# Mutational analysis of a minibinder against a tail tube protein

The target was a tail tube protein from Pseudomonadota. Its binding site comprised exposed strands near the C terminus, together with the N-terminal loop and an adjoining helix.

Target sequence: MSSTAYDSYLDDVLAGNITKGDTYYVMLVGSGYTENKGTHTKRSDITSEVSGTGYTAGGQAIVPTFTKDTTNHRVVVTFPQVAWANSTITARKAVYYKRRGGAASADELVCVDDFGADVSTSAGTFTLNATTITINTPA

Starting binder, 73 residues: DYYLEMPHPSVIVEEPANVENDDGADEVIIVPAPDGSGKLRKIRIYRPKNKNPDVMYMSKKQEKLWKKLYKKF

Here is the predicted structure of the unmutated complex.
Amino acid sequence: MSSTAYDSYLDDVLAGNITKGDTYYVMLVGSGYTENKGTHTKRSDITSEVSGTGYTAGGQAIVPTFTKDTTNHRVVVTFPQVAWANSTITARKAVYYKRRGGAASADELVCVDDFGADVSTSAGTFTLNATTITINTPA
Amino acid sequence: DYYLEMPHPSVIVEEPANVENDDGADEVIIVPAPDGSGKLRKIRIYRPKNKNPDVMYMSKKQEKLWKKLYKKF
Repeated sequence: MSSTAYDSYLDDVLAGNITKGDTYYVMLVGSGYTENKGTHTKRSDITSEVSGTGYTAGGQAIVPTFTKDTTNHRVVVTFPQVAWANSTITARKAVYYKRRGGAASADELVCVDDFGADVSTSAGTFTLNATTITINTPA
Repeated sequence: DYYLEMPHPSVIVEEPANVENDDGADEVIIVPAPDGSGKLRKIRIYRPKNKNPDVMYMSKKQEKLWKKLYKKF
């Protein structure tokens, strides 16, 4: 299991294209998607989205928390735990993105979790635990 | 240094205990269903194998921009 932020995420935050009040989604993809953190920048770059009972194309809306931690000189972005109940799906990775409500080519990417294996449910609950991004400033 | 850091999450699958789906989960636990039916539930847990966070260091330009944004955050 490994997780990485897309290189574009940091630039989009710094440019004001991704903000804490934006609408975020998390989608599930299969092993056919190979992330390129350096060149994938939009939801249109994502392939192999899962299908199956209990899963809706585009994934689920998710509301992150943003905590300014002045003690440790950082901002912590936490995407909470999310679940697909009553699902029959197979997923390899989860992709977090900003959803603008239009074309996939307009939706900025945040990060990707690679589970390290194909993970399946059969009439079960698929739960992805919290995904966290910490943006650090020197003391 | 100015940097972005991502710890790795875990994945949990819960399903009826009679489901044959042991696909390399790190833990498998059998528990009674929470609905009081007496049926058994299988919980499979997939944990990060590499516990070191992924790190992205900022360029000097990015550091300058983040320093300003952090103050306003």

In the starting model, binder strands 1 and 2 and their connecting loop paired with the target backbone between T125 and N136. The binder helix lay against target L10, V13, L14 and V75.

All structures, and all gains, losses and neutral effects, were computed rather than measured. Each trial mutated the best binder so far, termed the reference, and mutations were carried forward only where stated.

## Trial 1. P9R/I12L/Y46D

Binder loop residue P9 contacted target M1, D113 and L128, I12 (strand 2) paired with target T127, and Y46 (strand 4) touched target V119. In the P9R/I12L/Y46D variant, the predicted interaction with the target was weakened.

R9 formed a salt bridge with target D113 but left L128, L12 kept the pairing, and D46 touched target M1 instead of V119. Lost nonpolar packing may have outweighed the salt bridge, although no mutation was isolated.

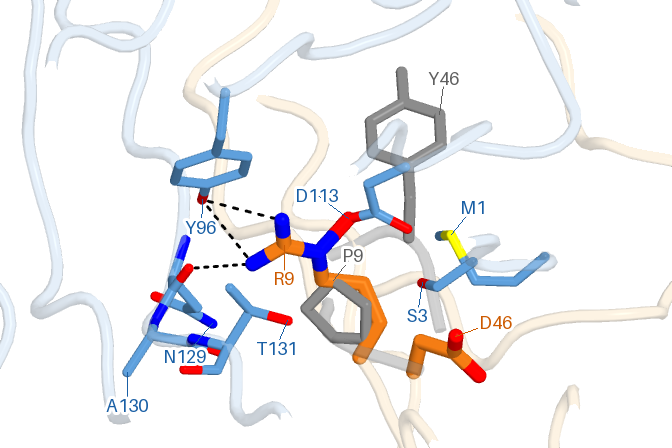
P9R and Y46D near target M1, D113 and T131, with old side chains in gray, new ones in orange and target residues in blue. Dashes in these pictures mark polar contacts in a single prediction; only those that persist from model to model count as bonds in the text.

## Trial 2. D1M/V13P/D54N

Binder D1 grazed the target's C terminus, V13 (strand 2) rested against target T121, and D54 (strand 5) hydrogen-bonded to target T4. The probable effect on binding was a large impairment.

The complex could not be modelled reliably, leaving the new contacts unknown. Proline lacks an amide hydrogen and restricts the backbone, so distortion of strand 2 was a plausible but unproven cause.

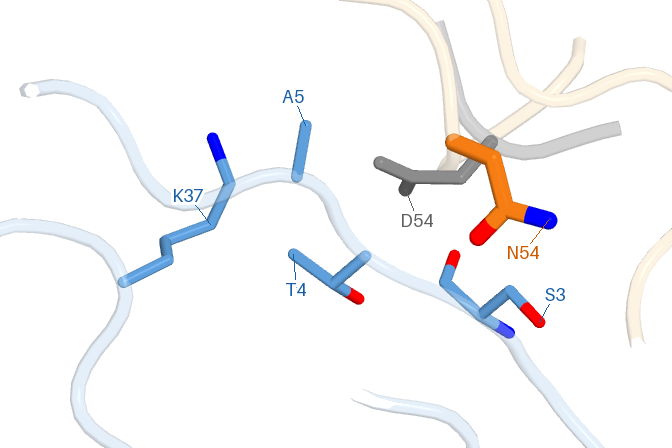
D54N beside target S3, T4, A5 and K37.

## Trial 3. V19N

V19, in a binder loop, made only marginal contact with target S122. As modelled, V19N rendered the binder no more or less sticky toward the target. N19 remained equally peripheral, which probably explained why the added polarity mattered little.

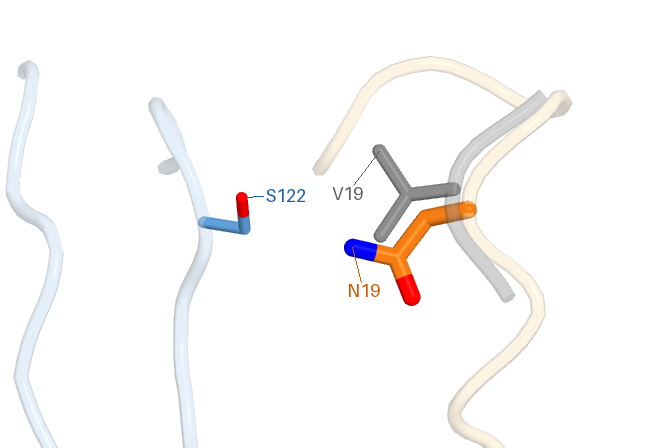
V19N near target S122.

## Trial 4. Y3L/E14L

Binder Y3 (strand 1) paired with and lay against target N136, while E14 (strand 2) paired with target T125. The predicted outcome was a loss of affinity.

Both pairings survived, but L3 lacked the packing against target N136, and binder E15 lost its hydrogen bond to target S122. Tyrosine may have covered the asparagine better than leucine, though E14L could also have contributed.

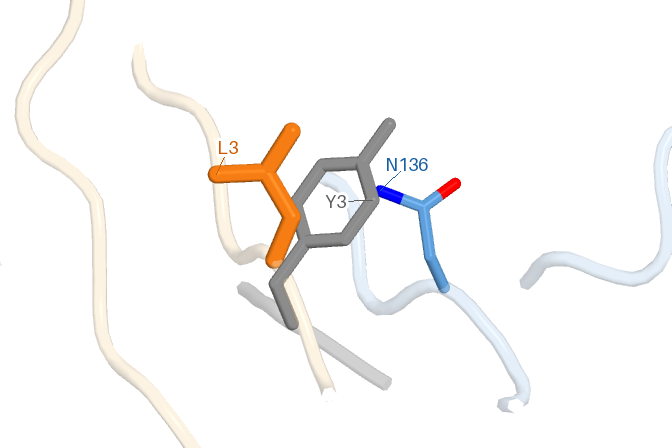
Y3L beside target N136.

## Trial 5. M58L

M58, in the loop preceding the binder helix, contacted target L10. With M58L, affinity was expected to hold steady. Leucine retained the contact, suggesting that either hydrophobic side chain could cover this part of the target helix.

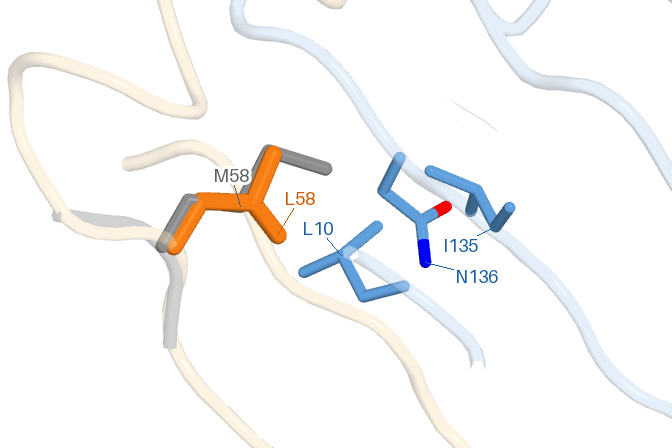
M58L with target L10, I135 and N136.

## Trial 6. P48Y/L65M

Binder loop residue P48 touched target M1, and helix residue L65 touched target L14. On this prediction, P48Y/L65M made binding no different.

Y48 reached target S2 as well as M1, and M65 stayed on target L14. Binder H8 lost its contact with target S2 and its hydrogen bond to S3, possibly offsetting the added packing.

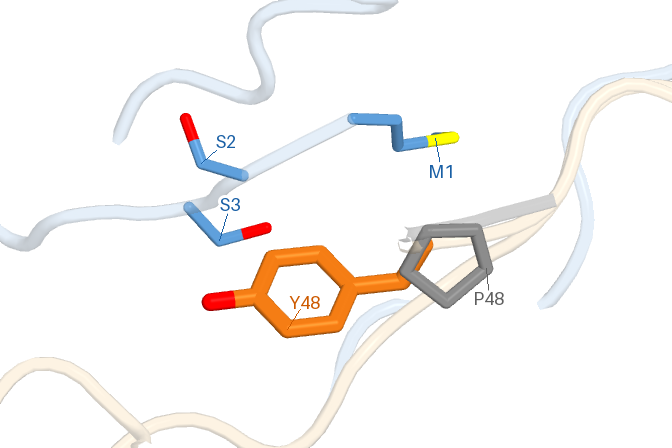
P48Y near target M1, S2 and S3.

## Trial 7. I12A

Binder I12 engaged target T127 through backbone hydrogen bonding. In the I12A variant, the computed interaction was preserved.

Alanine maintained the pairing, although binder L4 lost contact with target A5, and binder P9 with target L128. Position 12 thus appeared to contribute mainly through its backbone.

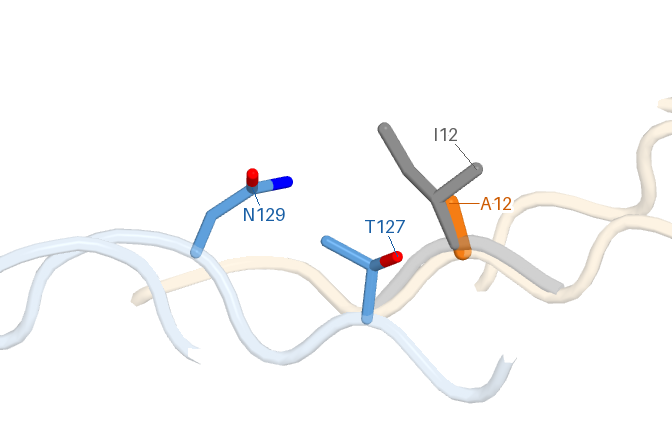
I12A alongside target T127 and N129.

## Trial 8. Y3F/I12V/L65R

Binder Y3 and I12 paired with target N136 and T127, respectively, and L65 leaned on target L14. The calculation indicated a probable impairment of binding.

V12 and R65 kept their partners. F3 remained paired with target N136 but lost the packing and additional backbone hydrogen bond there. The resemblance to trial 4 suggested a preference for tyrosine, but neither trial isolated it.

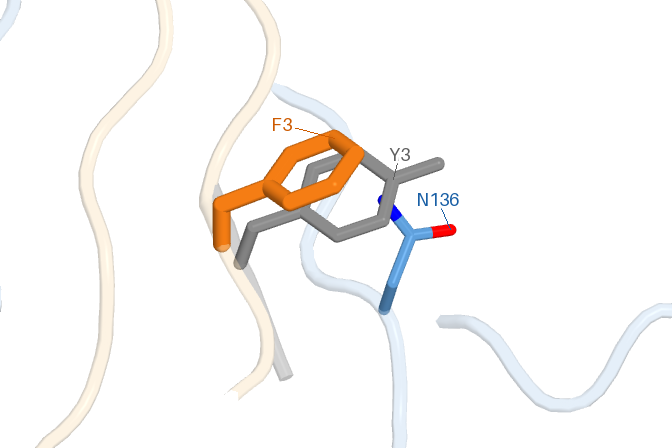
Y3F beside target N136.

## Trial 9. D23V/R47I

Of these binder loop residues, D23 had no persistent target contact and R47 only brushed target M1. D23V/R47I left the modelled binder about as sticky as before. Neither replacement engaged the target consistently, so the added hydrophobic surface presumably went unused.

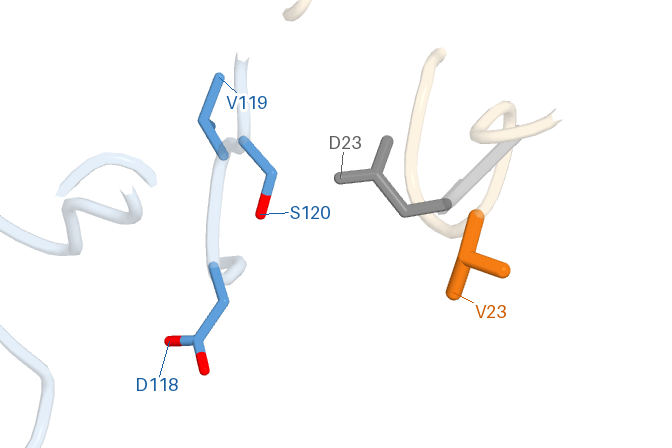
D23V with target D118, V119 and S120.

## Trial 10. P9S/E14T

Binder P9 sat against target M1, D113 and L128, and E14 paired with target T125. No appreciable change in affinity was predicted.

S9 gave up target D113 and L128 but hydrogen-bonded to the backbone of target N129 and A130, while T14 stayed paired. The new polar contacts may have compensated for the lost packing.

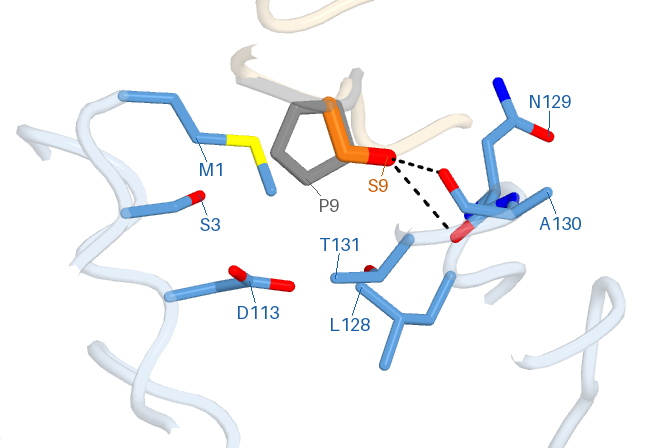
P9S among target M1, D113, L128, N129 and A130.

## Trial 11. D54Y

D54, in binder strand 5, touched and hydrogen-bonded to target T4. With D54Y, affinity was expected to rise.

Y54 lay across target T4 and A5 and hydrogen-bonded to target K37. The ring probably covered the N-terminal loop more fully than aspartate while placing a hydroxyl within reach of the lysine. This variant became the reference.

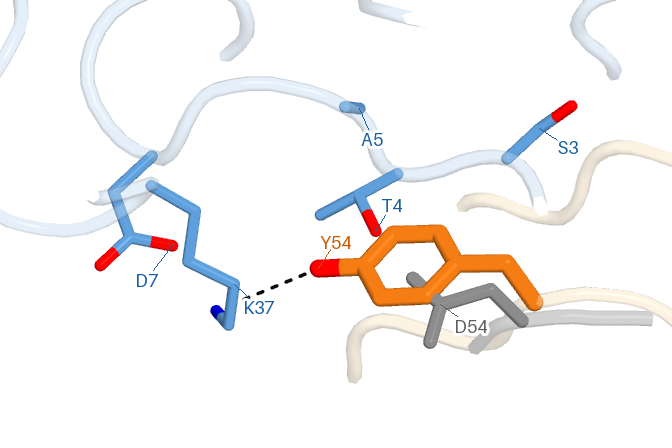
D54Y beside target T4, A5 and K37.

## Trial 12. L65K

Binder helix residue L65 rested on target L14. According to the prediction, L65K left binding essentially unchanged.

K65 retained the contact, and binder W66 gained one with target T137. Lysine's aliphatic stem could plausibly stand in for leucine while its charge remained solvated.

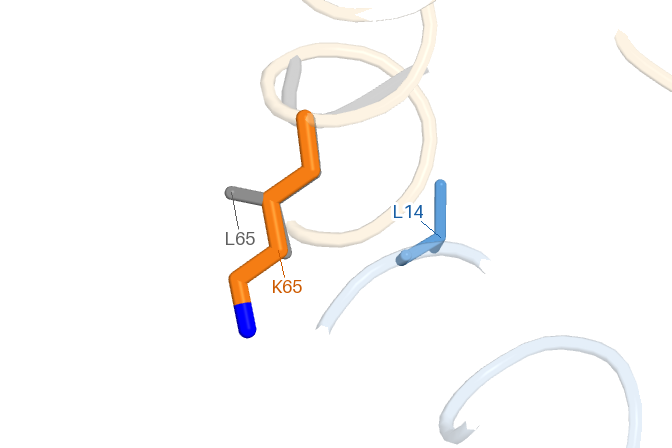
L65K next to target L14.

## Trial 13. E63M

E63, in the binder helix, had no stable partner on the target. In the E63M variant, the modelled interaction was maintained.

M63 likewise stayed clear of the target, the likely reason for its neutrality. Binder Y3 lost a backbone hydrogen bond to target N136 without evident cost.

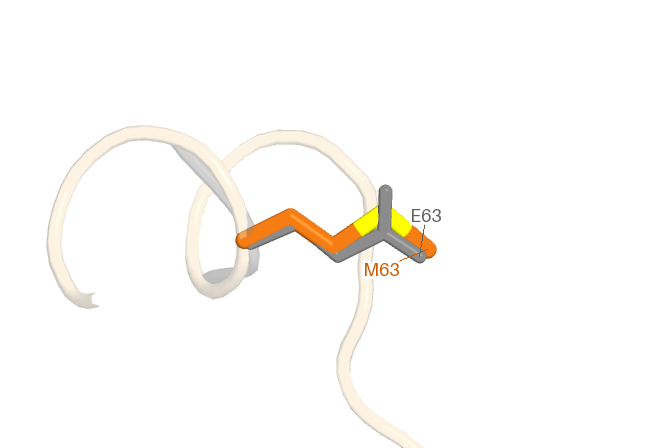
E63M, with no target residue near enough to be drawn.

## Trial 14. P7A/E20G

Binder loop residue P7 contacted target T132, whereas E20, in another loop, made no lasting target contact. The computed result was a probable improvement in binding.

The A7 backbone hydrogen-bonded to target T131 and paired with T132, binder H8 gained a hydrogen bond to target S3, and G20 remained unengaged. Replacing proline freed an amide hydrogen and probably extended the strand pairing, although E20G was not tested separately. Both mutations entered the reference.

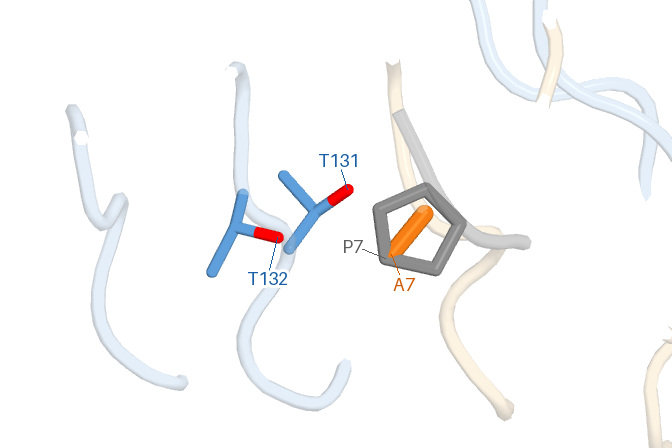
P7A alongside target T131 and T132.

## Trial 15. L65K

In the updated reference, binder L65 still contacted target L14. In the model, L65K again made the binder neither more nor less sticky. K65 kept the contact, consistent with the tolerance seen in trial 12.

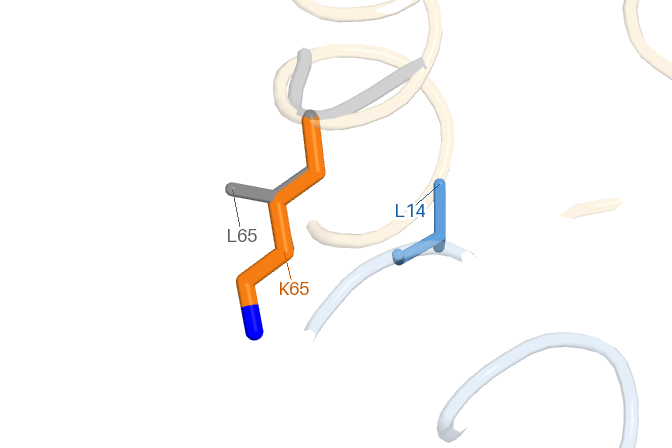
L65K beside target L14.

## Trial 16. H8K/K51P/L65K

Binder loop residue H8 touched target S2 and S3 and hydrogen-bonded to the latter. Loop residue K51 had no regular target contact, and L65 adjoined target L14. The predicted outcome was a gain of affinity.

K8 kept only packing against target S3, P51 remained unengaged, and K65 stayed on target L14. Binder M6 gained contacts with target T4 and A5. The neutrality of L65K alone pointed toward H8K, K51P or the combination, but the contacts did not clearly explain the gain. All three mutations were carried forward.

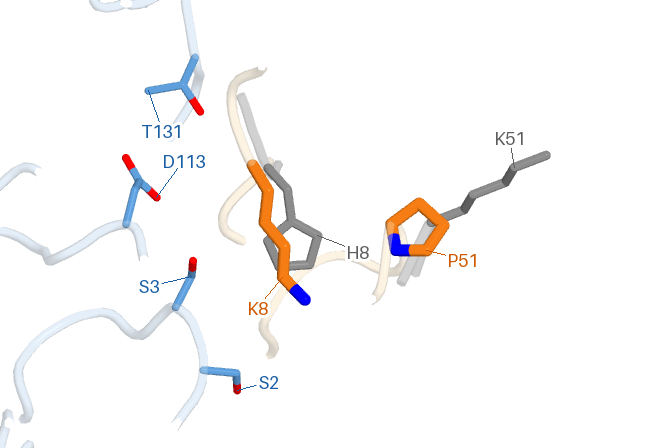
H8K and K51P, with target S2, S3, D113 and T131.

## Trial 17. K8L/L69I

Binder K8 touched target S3, and helix residue L69 spanned target V13 and L14. With K8L/L69I, affinity was expected to fall sharply.

L8 contacted target S2 and S3, but I69 no longer reached target V13, and binder A7 and P9 lost their interactions with target T131. A shifted loop, a poorer fit of β-branched isoleucine in the helix, or both could have been responsible.

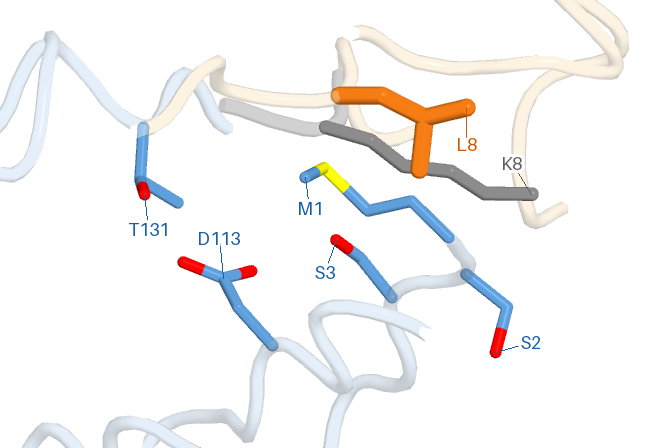
K8L near target S2, S3, D113 and T131.

## Trial 18. K8R/S10P/Y54Q

Binder K8 contacted target S3, loop residue S10 paired with target N129, and Y54 engaged target T4, A5 and K37. On this prediction, K8R/S10P/Y54Q made binding much weaker.

R8 stayed on target S3, but P10 lost the hydrogen bonds to target N129. Q54 bonded to target S2 while relinquishing A5 and K37. Interrupted backbone pairing and removal of the aromatic ring were likely causes, though their shares could not be separated.

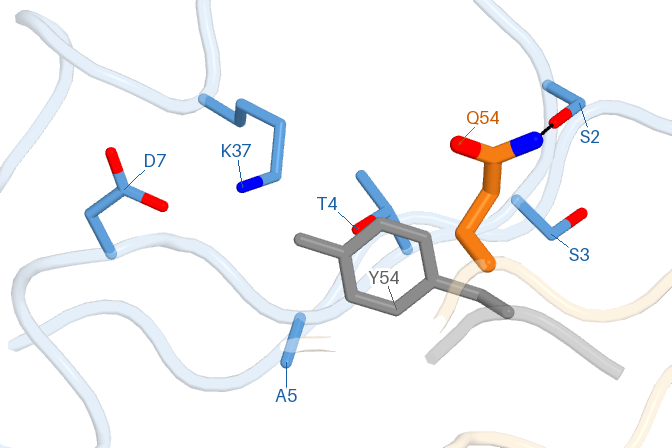
Y54Q beside target S2, T4, A5 and K37.

## Final design

The best design was that of trial 16, carrying P7A/H8K/E20G/K51P/D54Y/L65K. It was predicted to bind far better than the starting design, with a confidently modelled interface.

Final sequence: DYYLEMAKPSVIVEEPANVGNDDGADEVIIVPAPDGSGKLRKIRIYRPKNPNPYVMYMSKKQEKKWKKLYKKF

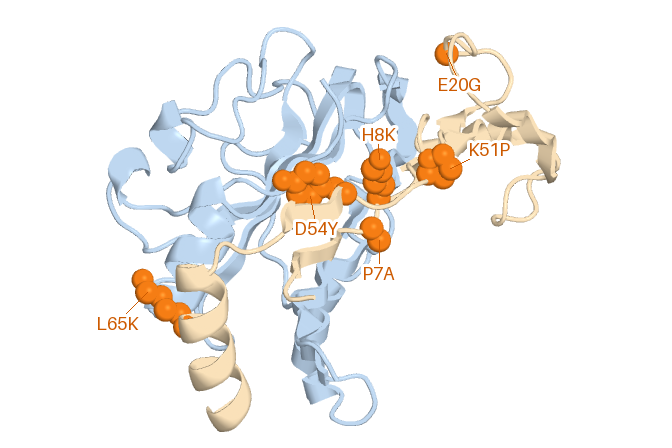
The final complex, with the target in pale blue, the binder in pale orange and side chains differing from the start as orange spheres.

## What the predictions favored

The predictions favored extended backbone pairing, with binder positions 3, 5, 7, 10, 12 and 14 meeting target N136, T134, T132, N129, T127 and T125, respectively. Alanine at 7 permitted pairing that proline did not, and alanine sufficed at 12. Tyrosine appeared preferable at 3, although it was only replaced alongside other mutations.

Hydrophobic side chains flanked this pairing. Binder L4 and M6 met target I133, V11 met target F115 and F126, and Y46 met target V119. In the binder helix, W66, L69, Y70 and F73 together covered target V13, L14 and V75. These roles were inferred from the models rather than from single mutations.

The clearest side-chain preference was for tyrosine at binder position 54, which combined packing against target T4 and A5 with hydrogen bonding to K37. Binder position 58 accepted methionine or leucine, and 65 accepted leucine, methionine or lysine. Lysine at 8 was favored only as part of a combination.

Substitutions at peripheral binder positions 19, 23, 47 and 63 offered no predicted benefit. The changes to avoid, each inferred from combined mutations, were proline within the paired segment at 10 or 13, loss of tyrosine at 3, 46 or 54, and K8L together with L69I.